# A helical minibinder against a putative pre-16S rRNA nuclease

The surface this binder covers is built largely from loops and strands, with the end of a helix at one edge. It belongs to a putative pre-16S rRNA nuclease from Pseudomonadota, and the 94-residue minibinder lays two helices across it. Nothing here comes from the bench: the structures and their effects on binding are all computed.

Target sequence: MTQPEPSSTLLGFDFGEKRIGIAVGETLTGIAHPLMGLDSEANDRRFALIEKLVLDWKPQAFVVGRPRHADGGEHPIAKLAEKFGRRLAGRFNLPVTFVDETLSSAEAEAQMREQHARIRAKQDVDALAAAVILQSYLDDPNAHERLAT

Starting binder: GPTREELERAFDFLDRLARGLISGEIPIGDAIVDTFQRALRRLIEAVEQYAGPAFTRDFMRRHREIARIPDVREKFFRFAALLFELYRRFREHQ

The predicted pose of the binder on its target:
Amino acid sequence: MTQPEPSSTLLGFDFGEKRIGIAVGETLTGIAHPLMGLDSEANDRRFALIEKLVLDWKPQAFVVGRPRHADGGEHPIAKLAEKFGRRLAGRFNLPVTFVDETLSSAEAEAQMREQHARIRAKQDVDALAAAVILQSYLDDPNAHERLAT
Amino acid sequence: GPTREELERAFDFLDRLARGLISGEIPIGDAIVDTFQRALRRLIEAVEQYAGPAFTRDFMRRHREIARIPDVREKFFRFAALLFELYRRFREHQ
Repeated sequence: MTQPEPSSTLLGFDFGEKRIGIAVGETLTGIAHPLMGLDSEANDRRFALIEKLVLDWKPQAFVVGRPRHADGGEHPIAKLAEKFGRRLAGRFNLPVTFVDETLSSAEAEAQMREQHARIRAKQDVDALAAAVILQSYLDDPNAHERLAT
Repeated sequence: GPTREELERAFDFLDRLARGLISGEIPIGDAIVDTFQRALRRLIEAVEQYAGPAFTRDFMRRHREIARIPDVREKFFRFAALLFELYRRFREHQ
């Protein structure tokens, strides 16, 4: 029931109102990989697709990016990301952790995109952003806010 | 150290990633092969903690040799083959 296990598969999300990026990762190897982006207008069934990913990858937890201002103040999208995290927890009965996105996180994302610009020509930019978020969690799992139950 | 179940989950993760790249579902490129390379090294290290250095010594040497291959597609397929062999040997280990 309680999940202190060091090895688990995770899904990570870069939440936005119009688009959601998705990544997958694994705690033992410590590596995140972009999966796809979702467009709300192209897919009114975003949770149906997420359900398929949950069935396929059998994650044991979710990680959701939460935008913050550089000074730590609340970003307007943060409440929507938190609501999305609560919906994930409720629908799938899995723990959710929020990763705060700051200017330094955006700089790390830009560096990753620069280093891999050639390969990203074939991948959804949203999925890459989700992978950066999930990688931040994997690099320091205890530095982030777990959704209260 | 890692449990057998934890190692099986990590193997399953990399096996599924490798098969997606082999099938063409995920395009092969520099960044994802670098990711696969690093994850495979960490998996070999974790298997070493579980099964001992004699089990993994050859795999770690071969990982280093494959890492020097300049062609990204050849490098990936060689890493995938290494993973599949490691997984087969791991399943036989008790």

Binder helix 1 runs past target P6 and S7, the stretch from V24 to H33, and D56 and W57. Binder helix 2 meets the target loop carrying L28, T29 and I31. Each variant makes one substitution in the binder and is compared with the baseline, the best design so far.

## 1. T35I

Binder T35, on helix 2, rests against target I31. With isoleucine there, predicted affinity worsens, and the baseline stands. The variant has no reliable placement on the target, so its contacts cannot be read. Isoleucine adds bulk and removes a hydroxyl, and either could be the cost.

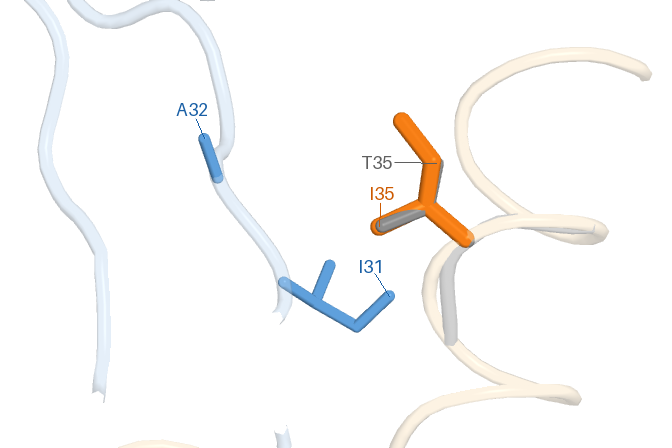
T35I laid onto the baseline pose, with the old side chain in gray, the new one in orange, and target I31 and A32 in blue. Only one of the repeated predictions is pictured each time, with dashes for its possible hydrogen bonds; the text follows the consensus of the predictions, so the two can differ.

## 2. A54R

Binder A54 sits on helix 3 and makes no consistent contact with the target. Taken alone, A54R is predicted to bind about as tightly as the baseline, and it is not kept. The arginine finds no partner either, probably because it lies outside the interface. Hydrogen bonds from binder R9 to target Q60 and from binder R16 to the target D56 backbone drop out at no apparent cost.

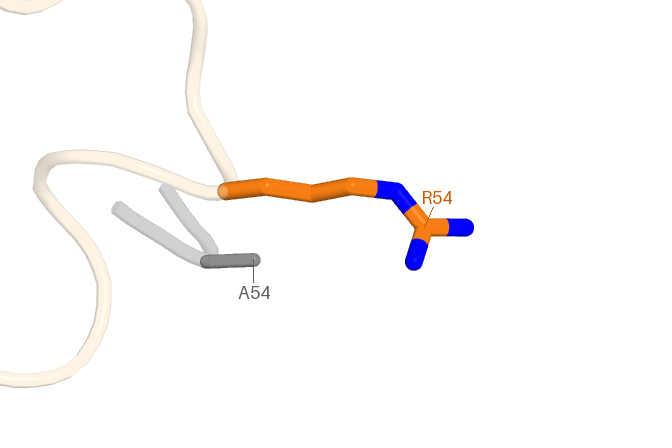
A54R, with no target residue near enough to draw.

## 3. E6P

Binder E6, early in helix 1, lies against target P6 and S7. The computed effect of proline here is unfavorable, so glutamate stays. No dependable pose emerges. Proline lacks the amide hydrogen used in helical hydrogen bonding and may distort this end of the helix.

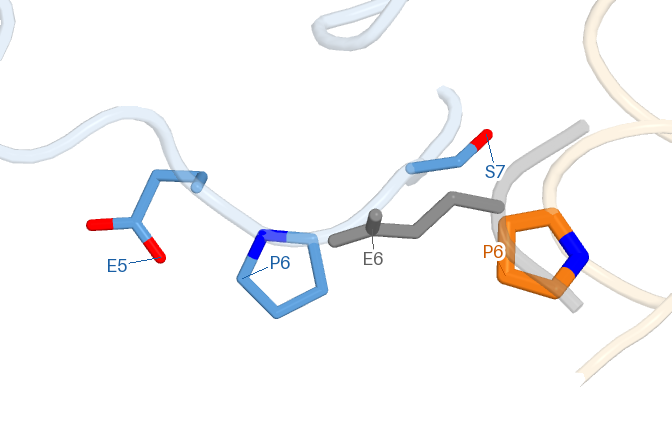
E6P beside target E5, P6 and S7.

## 4. L43S

Binder L43, on helix 2, only grazes target L28 and T29. Changing it to serine lowers predicted affinity, and the leucine is retained. The binder's position becomes uncertain. With so little direct contact to lose, I suspect the leucine helps hold the binder's own helices together, which a small polar residue would do poorly.

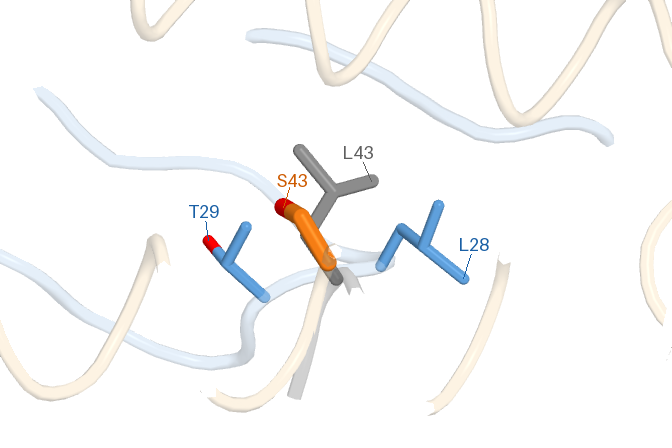
L43S with target L28 and T29.

## 5. E6W

Tryptophan now replaces binder E6, the neighbor of target P6 and S7. On its own, E6W is expected to bind less tightly than the baseline, and it is dropped. The modelled complex is too uncertain to interpret. The large ring may fit awkwardly, or the loss of glutamate may itself matter, as it could for E6P.

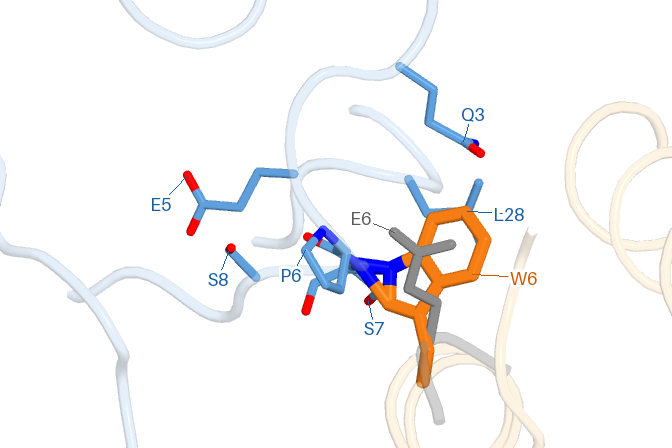
E6W among target Q3, E5, P6, S7, S8 and L28.

## 6. A10K

Binder A10, on helix 1, sets its methyl group against target L28. Lysine here has a strongly unfavorable predicted effect, and the baseline is unchanged. There is no trustworthy pose to inspect, but a long, charged side chain is probably hard to accommodate where alanine meets a leucine at close range.

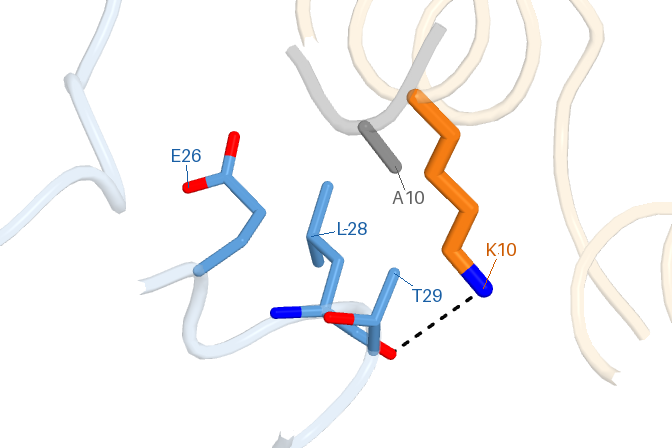
A10K near target E26, L28 and T29.

## 7. L17P

Binder L17 leans on target H33. With proline in its place, modelled affinity falls, so leucine stays. The variant does not settle convincingly on the target. Proline well inside helix 1 is likely to bend it, besides removing the side chain that covers the histidine.

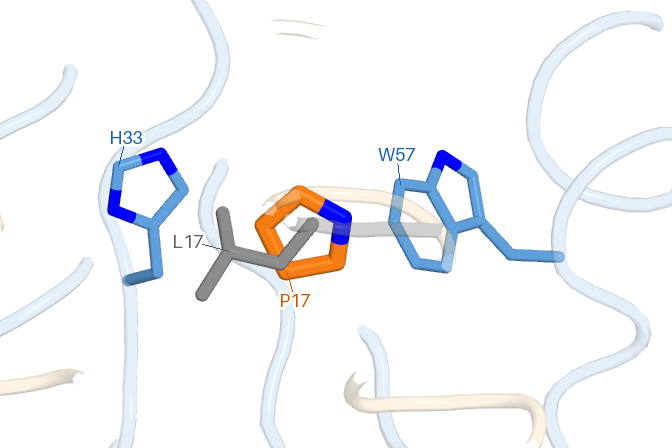
L17P laid onto the baseline pose, with target H33 and W57.

## 8. A46S

Binder A46 touches target L28 from helix 2. Taken alone, A46S is predicted to bind more weakly than the baseline and is set aside. Its placement is unresolved. Serine is similar in size to alanine, so the likely trouble is a polar hydroxyl facing a hydrophobic side chain, or serine's weaker preference for helices.

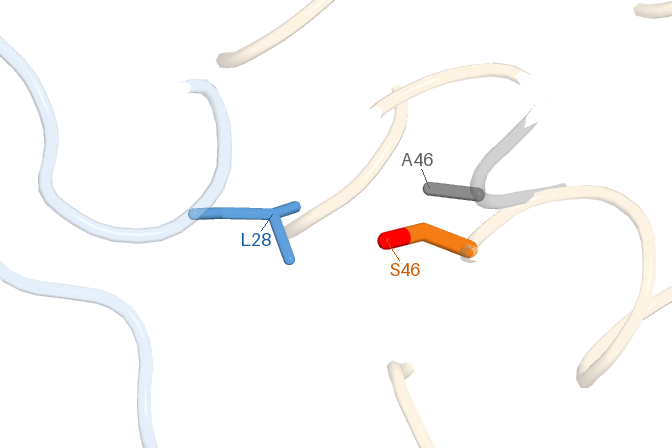
A46S next to target L28.

## 9. E6Y

This variant puts tyrosine at binder E6, against target P6 and S7. The predicted effect on binding is unfavorable, and it is not adopted. No clear pose is available. Proline, tryptophan and tyrosine all fare worse here, which suggests that this baseline depends on something glutamate supplies, though the contacts do not say what.

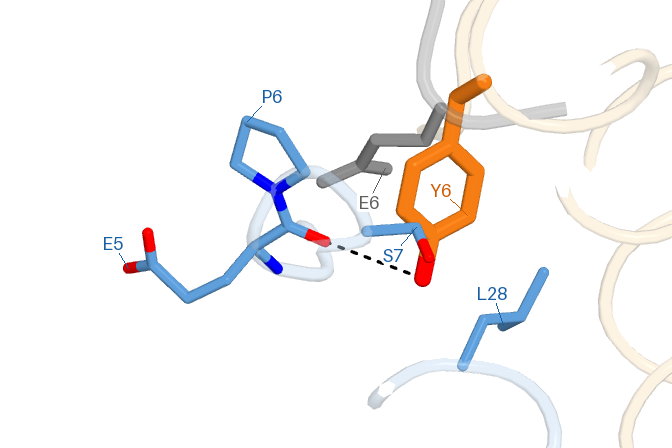
E6Y alongside target E5, P6, S7 and L28.

## 10. A46W

Binder A46, whose methyl group meets target L28, becomes tryptophan. Predicted affinity improves greatly, and this variant becomes the baseline.

W46 lies against target L28 and also hydrogen-bonds to its backbone. The binder shifts, bringing its F13 onto target T9, its L14 onto target I31 and its I26 onto target L35. Binder R9 loses its hydrogen bond to target Q60, and binder A39 leaves target T29. An indole offers a broad nonpolar face and an NH donor, which plausibly suits a loop presenting both a leucine and accessible backbone. Some of the gain may come from the shift itself.

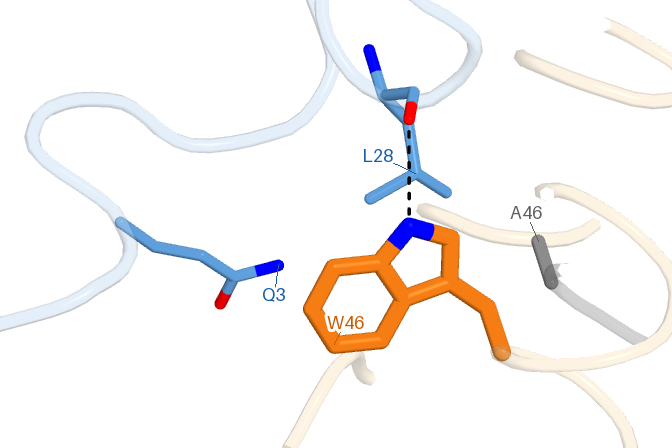
A46W with target Q3 and L28.

## 11. R16N

Binder R16, on helix 1, lies along target D56 and W57. The computed effect of asparagine here is strongly unfavorable, so arginine remains. The variant cannot be placed with any certainty. Asparagine probably lacks the reach to cover the tryptophan ring, and it offers no positive charge to the nearby aspartate.

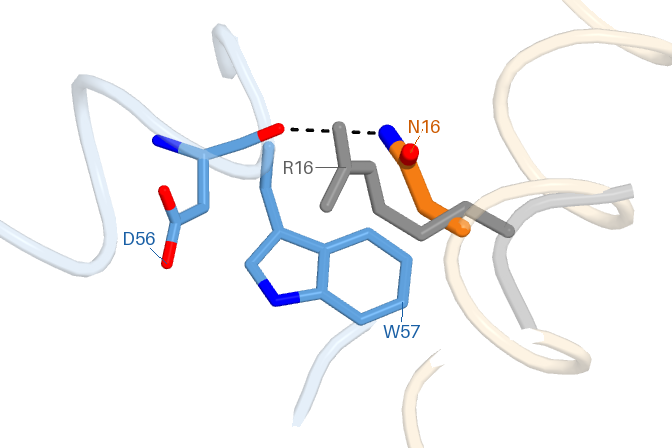
R16N facing target D56 and W57.

## 12. T35S

Binder T35, still against target I31, is trimmed to serine. This variant is predicted to bind more tightly than the baseline, and T35S is carried forward with A46W.

S35 keeps the contact with target I31, and binder A39 returns to target T29. Binder F13 and L14 come away from target T9 and I31, respectively, and binder W46 loses its backbone hydrogen bond. These changes do not obviously explain a gain. Read together with T35I, the result suggests a tight spot that prefers a small, polar side chain.

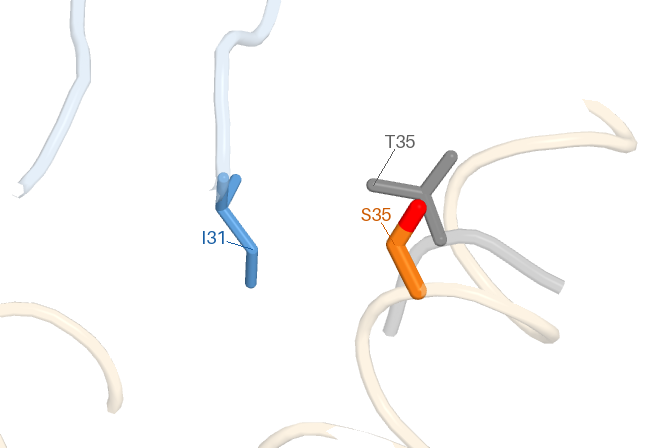
T35S beside target I31.

## 13. G20K

Binder G20, on helix 1, has no lasting contact with the target. Lysine here has a strongly favorable predicted effect and joins A46W and T35S in the baseline.

K20 forms a salt bridge with target D56 and rests on target W57. Its charged tip and hydrocarbon stem seem well matched to that pair, and replacing glycine may also steady the helix. The pose moves again: binder F13 picks up target T9 and H33, while binder E25 comes close to the like charge of target D56. At the other end, binder P2 leaves target L28, binder E6 leaves target S7, and binder R9 loses its hydrogen bond to that serine's backbone.

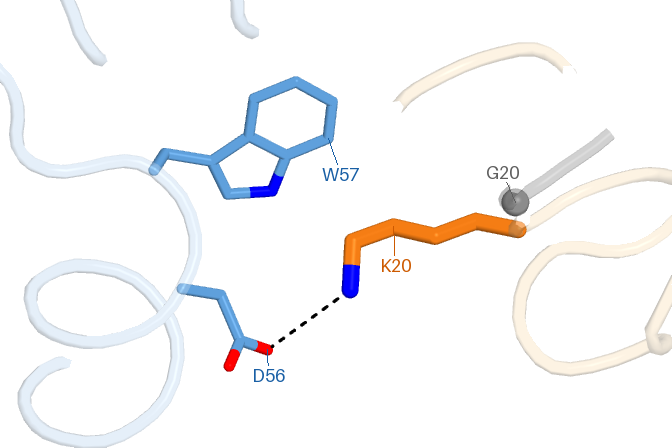
G20K with target D56 and W57.

## 14. L43F

Binder L43 now just brushes target T29. With phenylalanine there, predicted affinity holds about level, and the baseline keeps leucine. The ring makes the same marginal contact, while binder A39 loses its contact with target T29. Considering L43S as well, this position appears to need hydrophobic bulk without being particular about its shape.

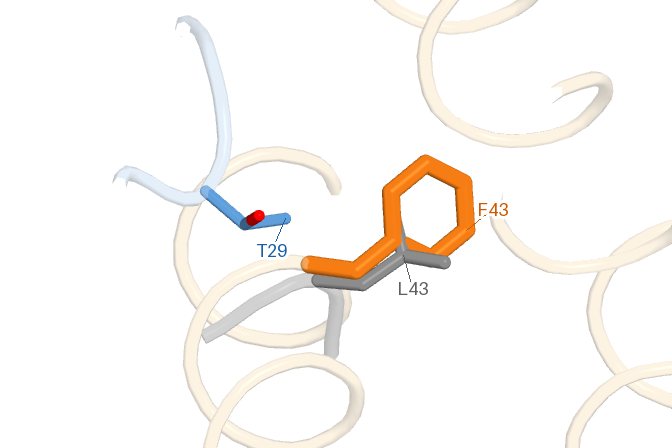
L43F near target T29.

## 15. F13L

Binder F13 spreads over target T9, V24, G25, E26, H33 and W57. On its own, F13L is expected to bind about as well as the baseline, and it is not kept. Leucine reaches only target G25, E26 and W57, but binder E6 gains target S7 and binder L7 gains target L28. Those additions may compensate, or the ring's extra contacts may contribute little.

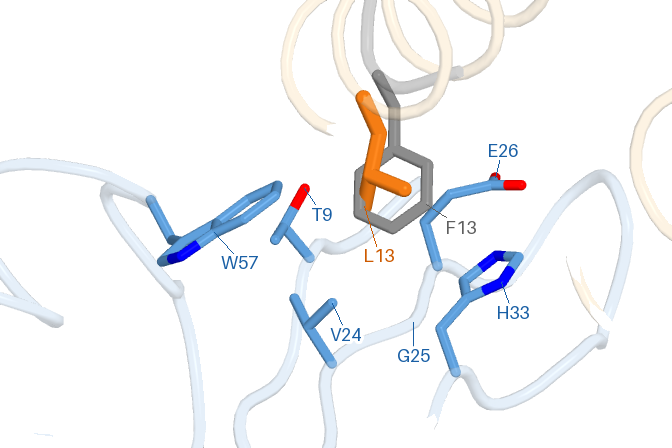
F13L amid target T9, V24, G25, E26, H33 and W57.

## 16. R38M

Binder R38, on helix 2, lies across target I31. The predicted effect of methionine here is essentially neutral, so arginine stays. M38 covers the same isoleucine, and elsewhere binder R16 gains a salt bridge with target D56. The useful part of R38 is probably its nonpolar stem, which methionine can imitate.

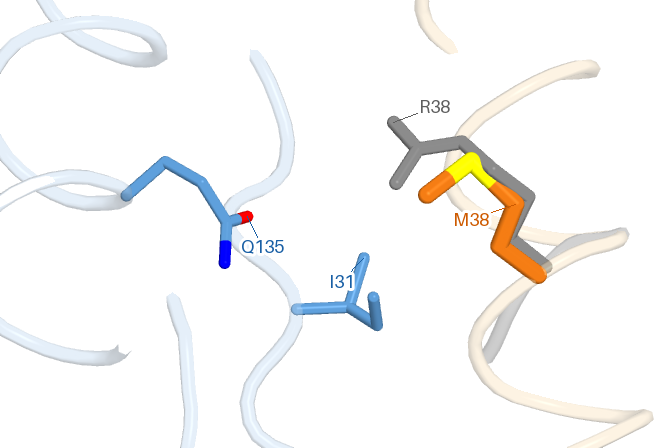
R38M with target I31 and Q135.

## 17. E6Y

Tyrosine again replaces binder E6, which in this baseline only skims target P6, S7 and L28. Predicted affinity is about unchanged, and the substitution is not adopted. Y6 makes fuller contact with those residues, to no evident benefit. The same substitution is unfavorable in the starting design, so a better hold elsewhere, or the shifted pose, may have made this position less sensitive.

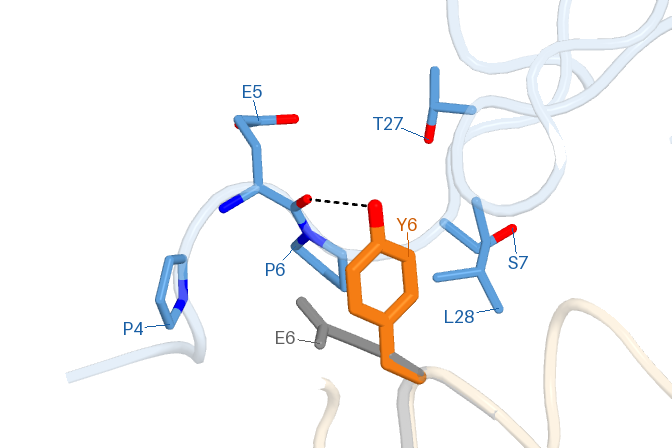
E6Y among target P4, E5, P6, S7, T27 and L28.

## What this target wants from a binder

The best design of the series carries G20K, T35S and A46W, and is predicted to bind far better than the start.

Final binder: GPTREELERAFDFLDRLARKLISGEIPIGDAIVDSFQRALRRLIEWVEQYAGPAFTRDFMRRHREIARIPDVREKFFRFAALLFELYRRFREHQ

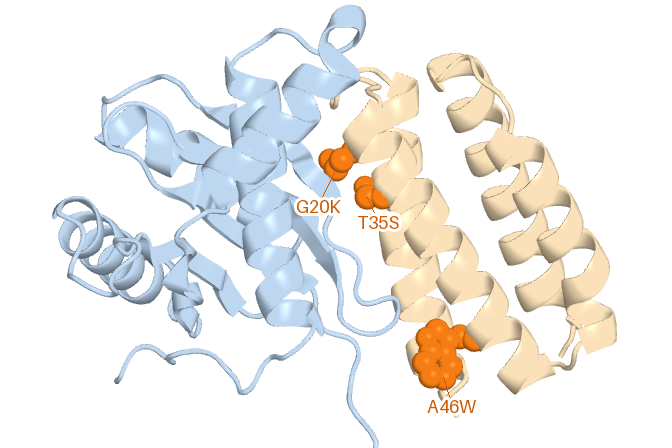
The final complex, with the target in pale blue, the binder in pale orange, and the side chains from G20K, T35S and A46W as orange spheres.

The predictions favor a firm hold on two parts of the target. One is the loop around target L28, which suits a tryptophan at binder position 46; in the final model it both covers the leucine and hydrogen-bonds to its backbone. Binder A10 also touches that leucine, binder R42 hydrogen-bonds to the target T29 backbone, and binder R38 and A39 cover target I31. The other is target D56 and W57, where long, positively charged side chains are favored at binder positions 16 and 20. Both lie on the tryptophan, and the lysine pairs with the aspartate.

Between these, binder F13, L17, I26 and I32 supply nonpolar cover, with leucine serving about as well at position 13. Binder position 35 does best with serine, which in the final model hydrogen-bonds to target H33. Position 43 accepts leucine or phenylalanine, and position 38 arginine or methionine.

Within the binder, the predictions argue against proline in helix 1, lysine at 10, a short neutral residue at 16, added bulk at 35, and serine at 43 or 46. Aromatic rings at position 6 bring no predicted gain, even when they add contact with the target.